Mutating a helical minibinder against a VOC domain-containing protein

The target is a VOC domain-containing protein with this sequence: MPGIHHLELWVRDAGAAEPAWSWLLGRLGFVLDQVWPEGRSWSCGGAYLTLTESPNLSGDTHDRRRPGLNHVAFHGGTPDDVDVLMVEATEHGWTPLYADRYPRAGGPAHYAGWLEDVDGFKVEVVASGGAR

The starting binder is a 64-residue miniprotein: MSKEEARRIFLSLFFRLVIAFKKGDKNAKEYLEAFEELFGNDYAKYFSEKQLRFFKREIKRLAR

This is the structural model for those sequences.
């Protein structure tokens, strides 16, 4: 089966990062299905996302302006689903980005919200079609 | 003004307030005043009372 098998994100403290990611991924249909002292993993539709305290980590936070991962985008449901998620994210460890252009920061045909966590990871939640 | 446009204006302002408070933006107070004015105007009719209470609670939490 083609597709992304998994994504692994390295963090300094998986326990500290987990509440924000567990809330977000749970709202997006992921299920927390692995927990160990140095990591967590959530699965959805045959792919999974892992947070890991790698012993090979060379810094404390992610710099998405260096070559590498800029952001991860998730399917967010309808535009209304995205709006609700974006509002609620503000109390769950996520900071909105590009608020002045919400929800069209990605272009006029693109309905999405953008969030940043305390570790510097950027995520995008993208609406499928539906009401405008 | 359409429902979508009104919701967009309101949500854009709400997110700007969140960012301003989290980043220590010098204009955060001005954004808060604008946000509170929207609650006193027609924009509030596009949201449920539960949603409006959430917006107010979140802004107070961030302003502490």
């Amino acid at each position: 089966m083609p597709g992304i098998h998994h994504l692994e994100l390295w963090v300094r403290d998986a326990g500290a990062a987990e509440p924000a990611w567990s809330w977000l991924l749970g709202r997006l249909g992921f299920v927390l299905d692995q927990v160990w002292p140095e990591g967590r993993s959530w699965s959805c539709g045959g792919a999974y996302l892992t947070l890991t305290e790698s012993p090979n980590l060379s810094g404390d936070t992610h710099d998405r302006r260096r070559p590498g991962l800029n952001h991860v985008a998730f399917h967010g449901g309808t535009p209304d689903d995205v709006d609700v998620l974006m509002v609620e994210a503000t109390e769950h460890g996520w900071t909105p980005l590009y608020a002045d252009r919400y929800p069209r920061a990605g272009g006029p045909a693109h309905y999405a919200g953008w969030l940043e966590d305390v570790d510097g990871f950027k995520v995008e939640v993208v609406a499928s079609g539906g009401a405008r | 003004m359409s429902k979508e446009e009104a919701r967009r204006i309101f949500l854009s302002l709400f997110f700007r307030l969140v960012i301003a408070f989290k980043k220590g933006d010098k204009n955060a107070k001005e954004y808060l005043e604008a946000f509170e004015e929207l609650f006193g105007n027609d924009y509030a009719k596009y949201f449920s009372e539960k949603q409006l209470r959430f917006f107010k609670r979140e802004i107070k939490r961030l302003a502490r």

The binder sits on the target through its first and third helices. On helix 1, Leu11, Phe14, Phe15, Val18 and Ile19 cover a surface formed by a target helix, including Met86, Val87 and Thr90, and a loop carrying Pro96, Ala99 and Tyr102. Helix 3 lies against the same target helix, near Val87, Glu88 and Glu91. Residue numbers above 64 always belong to the target.

All structures and outcomes here are model predictions, and experiments might show something different. Each mutant is built from the best design so far, called the parent, and compared with it.

1. Glutamate in place of Leu11 raises a flag for a large predicted loss of affinity. Leu11 on helix 1 rests against the target's Asp83 and Tyr102, whereas the mutant cannot be placed on the target with confidence. A carboxylate here would probably be partly buried and repelled by Asp83. The parent is kept.

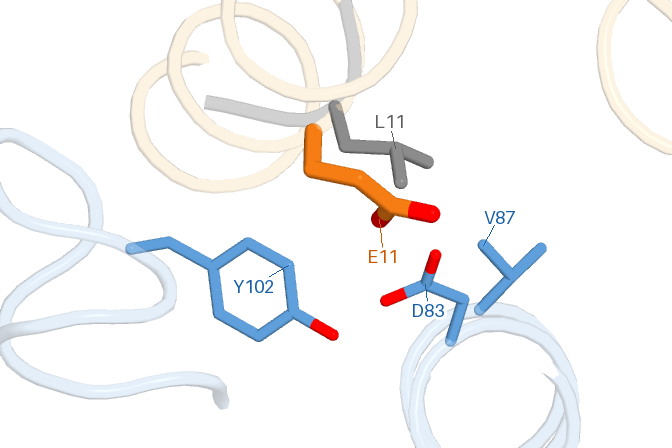
Glutamate in place of Leu11, laid onto the parent's pose near target Asp83, Val87 and Tyr102, with the old side chain gray, the new one orange and target residues blue. These views use one predicted model apiece and draw its polar contacts as dashes; the discussion ignores those that don't recur across predictions.

2. With valine in place of Lys22, predicted binding is essentially preserved. The lysine on helix 1 hydrogen bonds to the target's Thr95 and the backbone of Trp94. Valine only leans on Thr95, and the binder's Arg16 also slips off Ala99. These bonds seem to be worth little, perhaps because water can replace them. The mutation is not adopted.

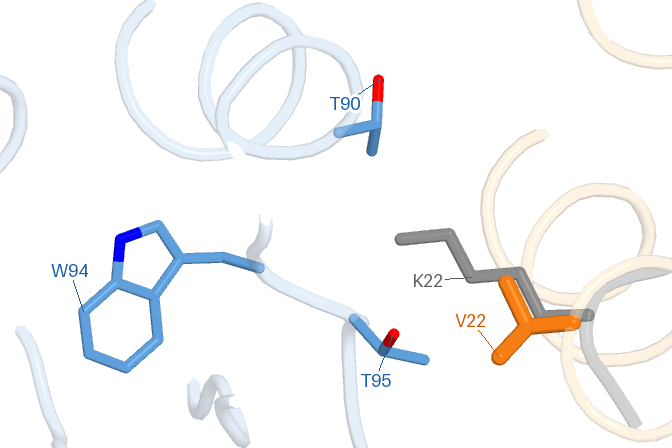
Valine in place of Lys22, with target Thr90, Trp94 and Thr95.

3. Next to the parent, the mutant with glutamine in place of Ser12 and asparagine in place of Phe54 is predicted to bind better. Ser12 hydrogen bonds to the backbone of Ala99; the longer glutamine lies along Ala99 and Tyr102 and bonds to the Tyr102 backbone. On helix 3, Asn54 gives up the ring's packing against Val87, Glu88 and Glu91, only grazing the glutamates. Elsewhere, the binder's Arg16 trades Ala99 for a salt bridge with Asp100, and its Gln51 bonds to Asp80. A closer fit to the loop may help, but the two mutations cannot be credited separately. Both are carried forward.

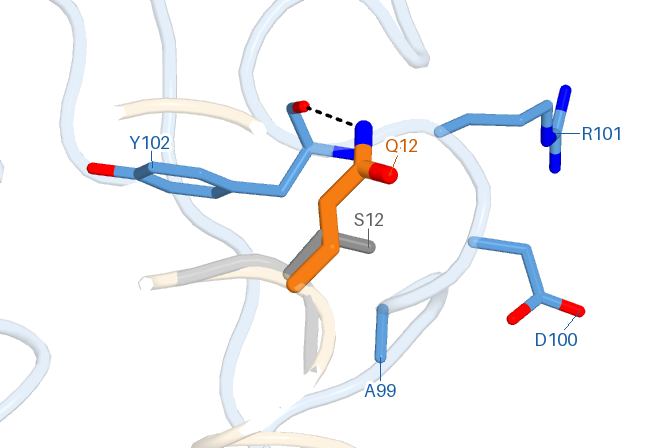
Glutamine in place of Ser12, with target Ala99, Asp100, Arg101 and Tyr102.

4. Should methionine go in place of Arg7 and tyrosine in place of Phe14, recognition of the target is expected to deteriorate sharply. In the parent, Arg7 forms salt bridges with Asp80 and Asp83, and Phe14 presses on Val87. The mutant finds no reliable binding position. Removing a complementary charge or pushing a hydroxyl into nonpolar packing could each be responsible. Neither mutation is kept.

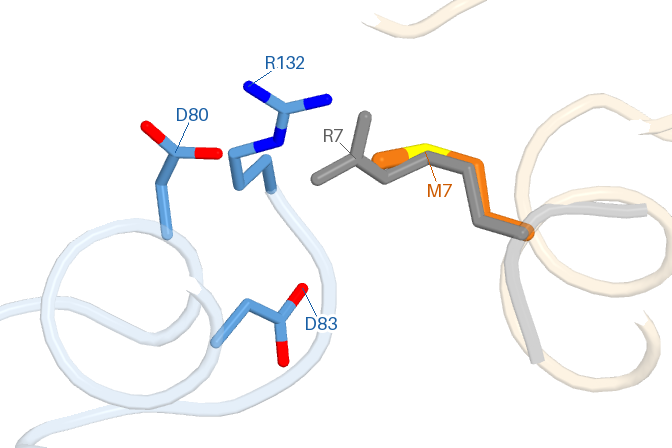
Methionine in place of Arg7, laid onto the parent's pose, with target Asp80, Asp83 and Arg132.

5. Methionine in place of Phe15 destabilizes the modelled complex. The phenyl ring spans from Met86 and Val87 on the target helix to Pro96, Ala99 and Tyr102 on the loop. Methionine keeps only the loop side, and the Arg16 and Gln51 links to the target's aspartates disappear. Hydrophobicity alone seems insufficient where a broad ring can reach both surfaces. Phe15 stays.

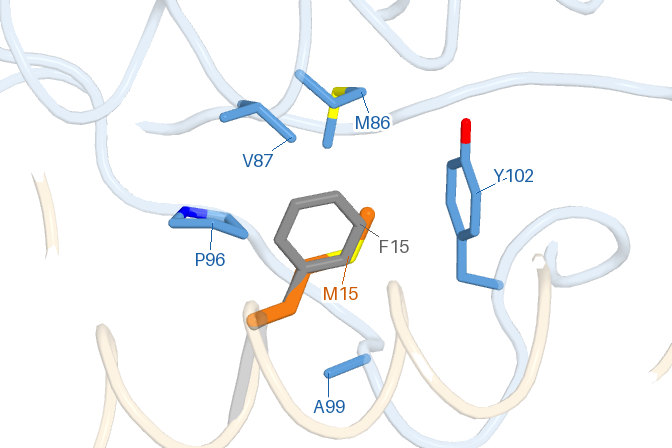
Methionine in place of Phe15, with target Met86, Val87, Pro96, Ala99 and Tyr102.

6. Leucine in place of Phe15, with glutamate in place of Gln51, is flagged for a predicted affinity loss. Like methionine, leucine touches the loop but misses Met86 and Val87. On helix 3, Glu51 loses the hydrogen bond to Asp80 and settles against Val84, bringing negative charge to an acidic area. Either change could hurt, and new packing by the binder's Val18 and Arg57 does not appear to compensate. The parent stands.

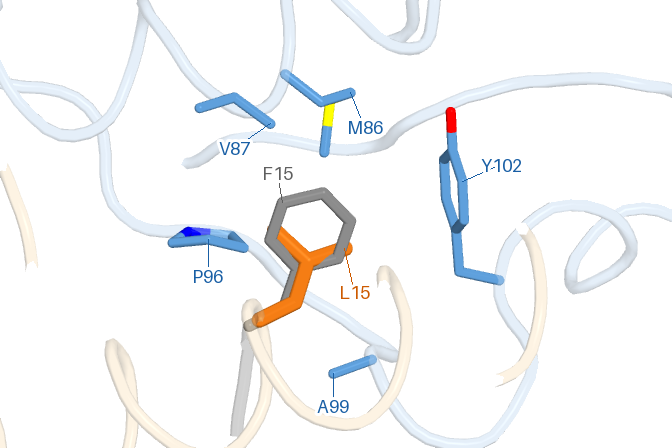
Leucine in place of Phe15, with target Met86, Val87, Pro96, Ala99 and Tyr102.

7. This mutant has leucine in place of both Phe15 and Phe55, and glutamine in place of Glu58; its predicted binding is greatly diminished. Leu15 again falls short of the target helix, while Leu55 maintains contact with Val87. Gln58 keeps a hydrogen bond to Thr90 and replaces a like-charge approach to Glu91 with another, which looks favorable. However, the binder's Gln12, Arg16 and Lys22 each lose a contact with the loop. Losing the Phe15 ring is a likely contributor, though the size of the drop is not explained. All three mutations are dropped.

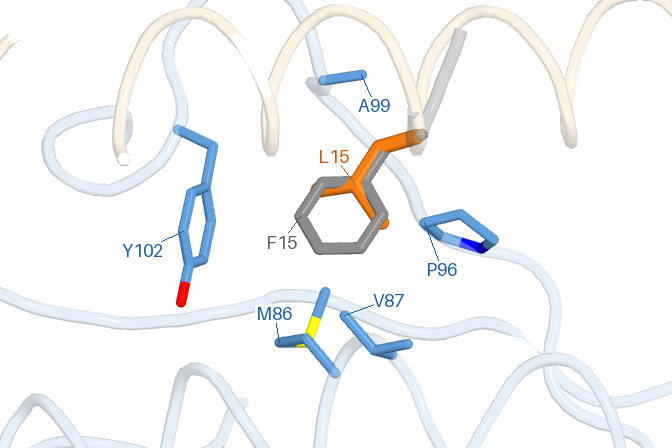
Leucine in place of Phe15 in the triple mutant, with target Met86, Val87, Pro96, Ala99 and Tyr102.

8. Compared with the parent, a mutant with alanine in place of both Asn54 and Glu58, and lysine in place of Arg61, binds better in the model. Ala54 tucks against Glu88, which asparagine only grazed. Ala58 gives up the hydrogen bond to Thr90 but removes a negative charge beside Glu91. Residue 61 moves its hydrogen bond from the backbone of Thr90 to that of Glu91, while Gln51 loses its bond to Asp80. Less repulsion and alanine's preference for helices are plausible reasons, though no mutation is isolated. This mutant becomes the parent.

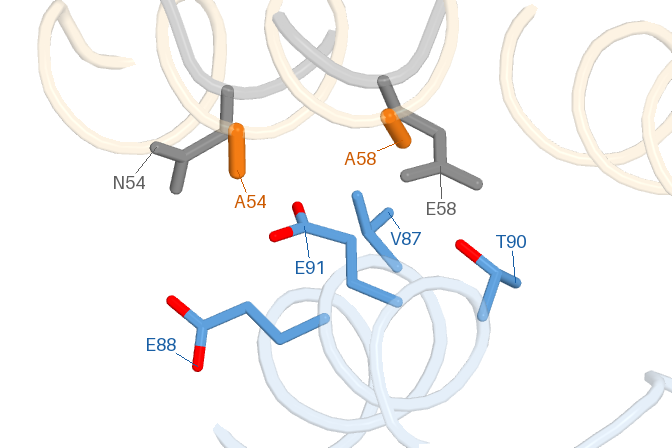
Alanine in place of Glu58 and of Asn54, with target Val87, Glu88, Thr90 and Glu91.

9. If arginine goes in place of Glu4, predicted recognition continues about unaltered. In this parent, Glu4 near the start of helix 1 only brushes the target's Arg104. The arginine lies against Arg132, and the binder's Arg7 loses its salt bridge with Asp83. Tolerance of a charge reversal suggests that this edge position contributes little. Glu4 is retained.

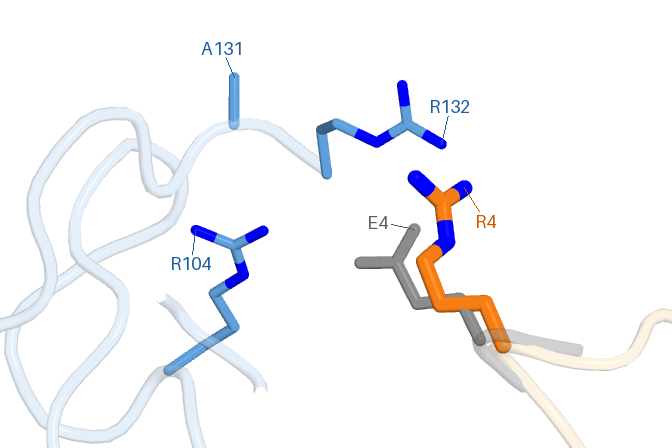
Arginine in place of Glu4, with target Arg104, Ala131 and Arg132.

10. Arginine in place of Lys50 is predicted to stabilize the complex. Neither side chain on helix 3 holds a lasting contact with the target in this comparison, and the mutant even loses the Arg7 salt bridge to Asp83 and the Lys61 bond to the Glu91 backbone. The contacts do not explain the gain. Arg50 is carried forward.

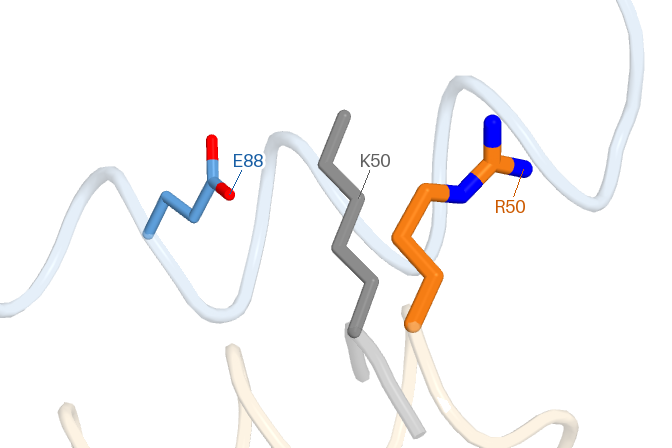
Arginine in place of Lys50, with target Glu88.

11. Lysine in place of Arg16, with arginine in place of both Lys29 and Gln51, is flagged as making little difference to predicted affinity. Residue 16 shifts from skimming Ala99 to resting on Asp100, and residue 29 on helix 2 stays out of steady contact. Gln51 hardly reaches the target in this parent, whereas Arg51 forms salt bridges with Asp80 and Asp83. The charges match, but the cost of shedding water and fixing a long side chain may cancel the benefit. The parent is unchanged.

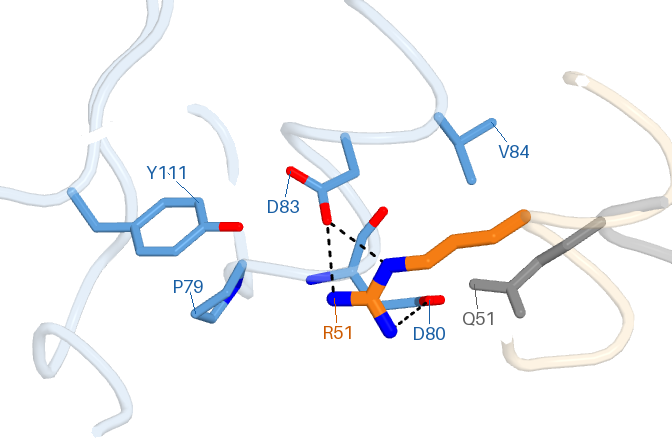
Arginine in place of Gln51, with target Pro79, Asp80, Asp83, Val84 and Tyr111.

12. With methionine in place of Lys22, modelled binding stays about level. In this parent the lysine simply leans on Thr95, and methionine does the same. As with valine, the position seems to need no charge. Lys22 remains.

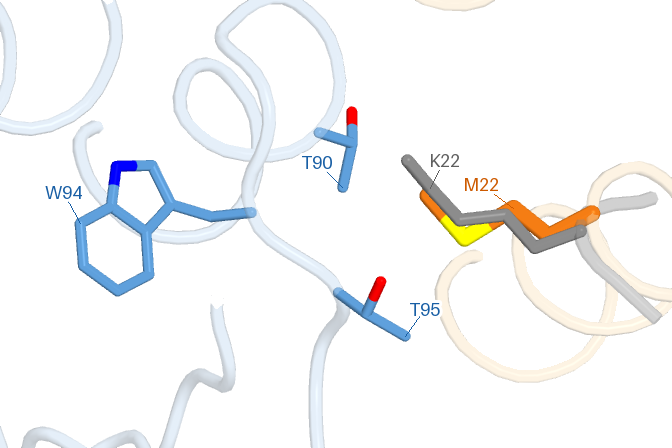
Methionine in place of Lys22, with target Thr90, Trp94 and Thr95.

13. Beside the parent, the mutant with leucine in place of Phe14, histidine in place of Ala58 and asparagine in place of Lys61 is predicted to bind far worse. Leu14 scarcely reaches Val87, which the ring covered. Ala58 meets Glu91 through its own backbone, while His58 packs against Val87 and Glu91 and bonds to Thr90 and Glu91. Asn61 exchanges packing on Glu91 for a hydrogen bond, and the binder's Arg57 loses its salt bridge there. Thinner cover on Val87 or crowding by histidine may outweigh the new polar contacts. None of the mutations is kept.

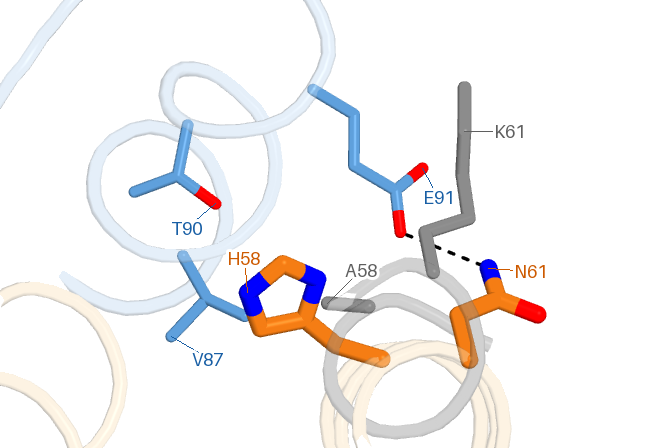
Histidine in place of Ala58 and asparagine in place of Lys61, with target Val87, Thr90 and Glu91.

14. Should tyrosine go in place of Arg7, recognition is expected to deteriorate. Arg7 has no persistent contact in this parent, and tyrosine only grazes Asp80, so direct contacts explain little. Both replacements tried here remove a positive charge near Asp80 and Asp83, which suggests that the attraction matters even without a fixed salt bridge. Arg7 stays.

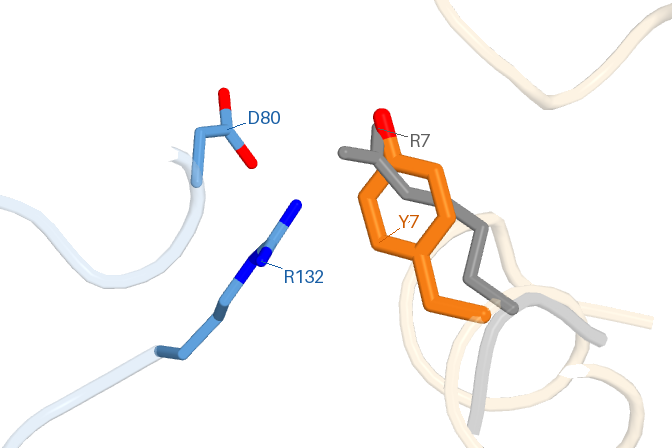
Tyrosine in place of Arg7, with target Asp80 and Arg132.

15. Leucine in place of Phe55, together with asparagine in place of Lys61, stabilizes the computed complex. Leucine takes over the packing against Val87, and Asn61 hydrogen bonds to Glu91 where lysine only rested on it. The smaller side chains may seat helix 3 more comfortably. Each appeared earlier in a much poorer mutant that also lacked Phe14 or Phe15, so a combination can hide a usable mutation. Both pass to the new parent.

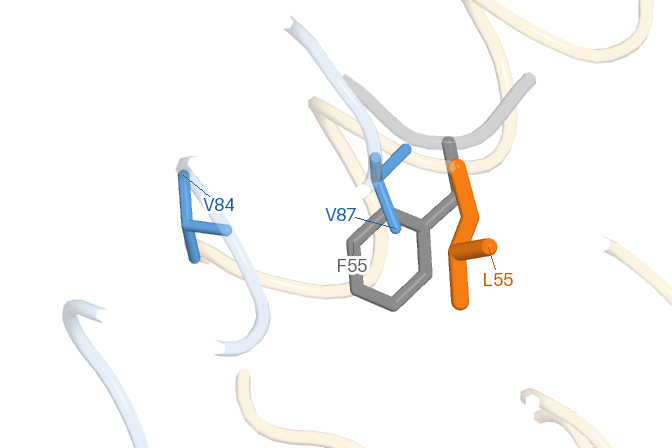
Leucine in place of Phe55, with target Val84 and Val87.

16. Arginine in place of Gln51, with lysine in place of Asn61, is flagged as roughly neutral for predicted affinity. Here Gln51 already hydrogen bonds to Asp80 and Asp83, and Asn61 to Glu91. The mutant forms salt bridges with the same partners. Neutral amides appear to serve these carboxylates about as well as positive charges do, and the parent is kept.

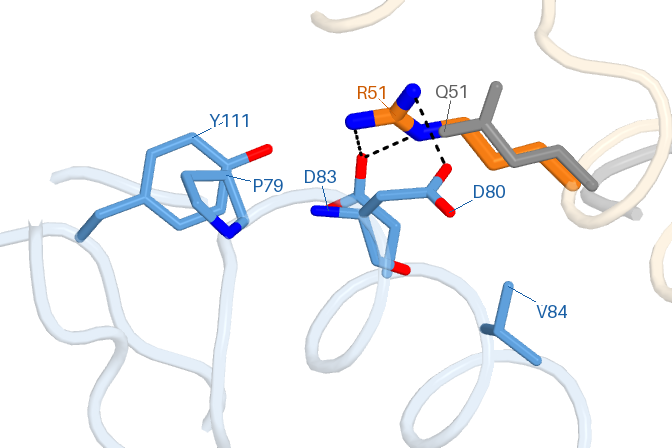
Arginine in place of Gln51, with target Pro79, Asp80, Asp83, Val84 and Tyr111.

The best design overall is mutant 15: MSKEEARRIFLQLFFRLVIAFKKGDKNAKEYLEAFEELFGNDYAKYFSERQLRALKRAIKNLAR

It differs from the start by Gln12, Arg50, Ala54, Leu55, Ala58 and Asn61, and is predicted to bind far better, with a confidently modelled interface. In this final model, Arg50 does reach the target, pairing with Asp81 and touching Val84, although it also approaches the like charge of the target's Arg27.

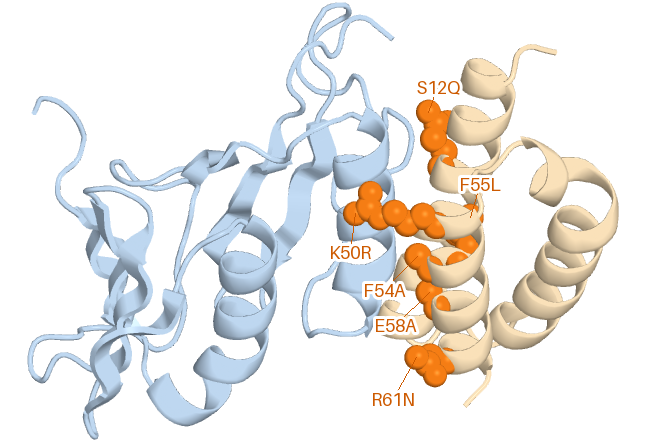
The final complex, with the target pale blue, the binder pale orange and side chains that differ from the start as orange spheres.

The predictions favor a nonpolar center on the binder's helix 1: leucine at 11 against Tyr102, phenylalanine at 14 on Val87, and phenylalanine at 15 bridging the target's helix and loop. Val18 and Ile19 extend this patch but are untested. Around it, they favor arginine at 7 near Asp80 and Asp83, arginine at 50, and, as part of a combination, glutamine at 12 along the loop backbone. On helix 3, the favored combinations have alanine at 54 and 58, leucine at 55 on Val87, and hydrogen bond donors at 51 and 61 facing the target's carboxylates. Binder positions 4 and 22 look tolerant. The predictions argue against acid at 11, slimmer side chains at 15 and loss of the charge at 7, and less firmly against acids at 51 or 58 and any change to Phe14. Extra salt bridges at the rim bring no clear predicted gain.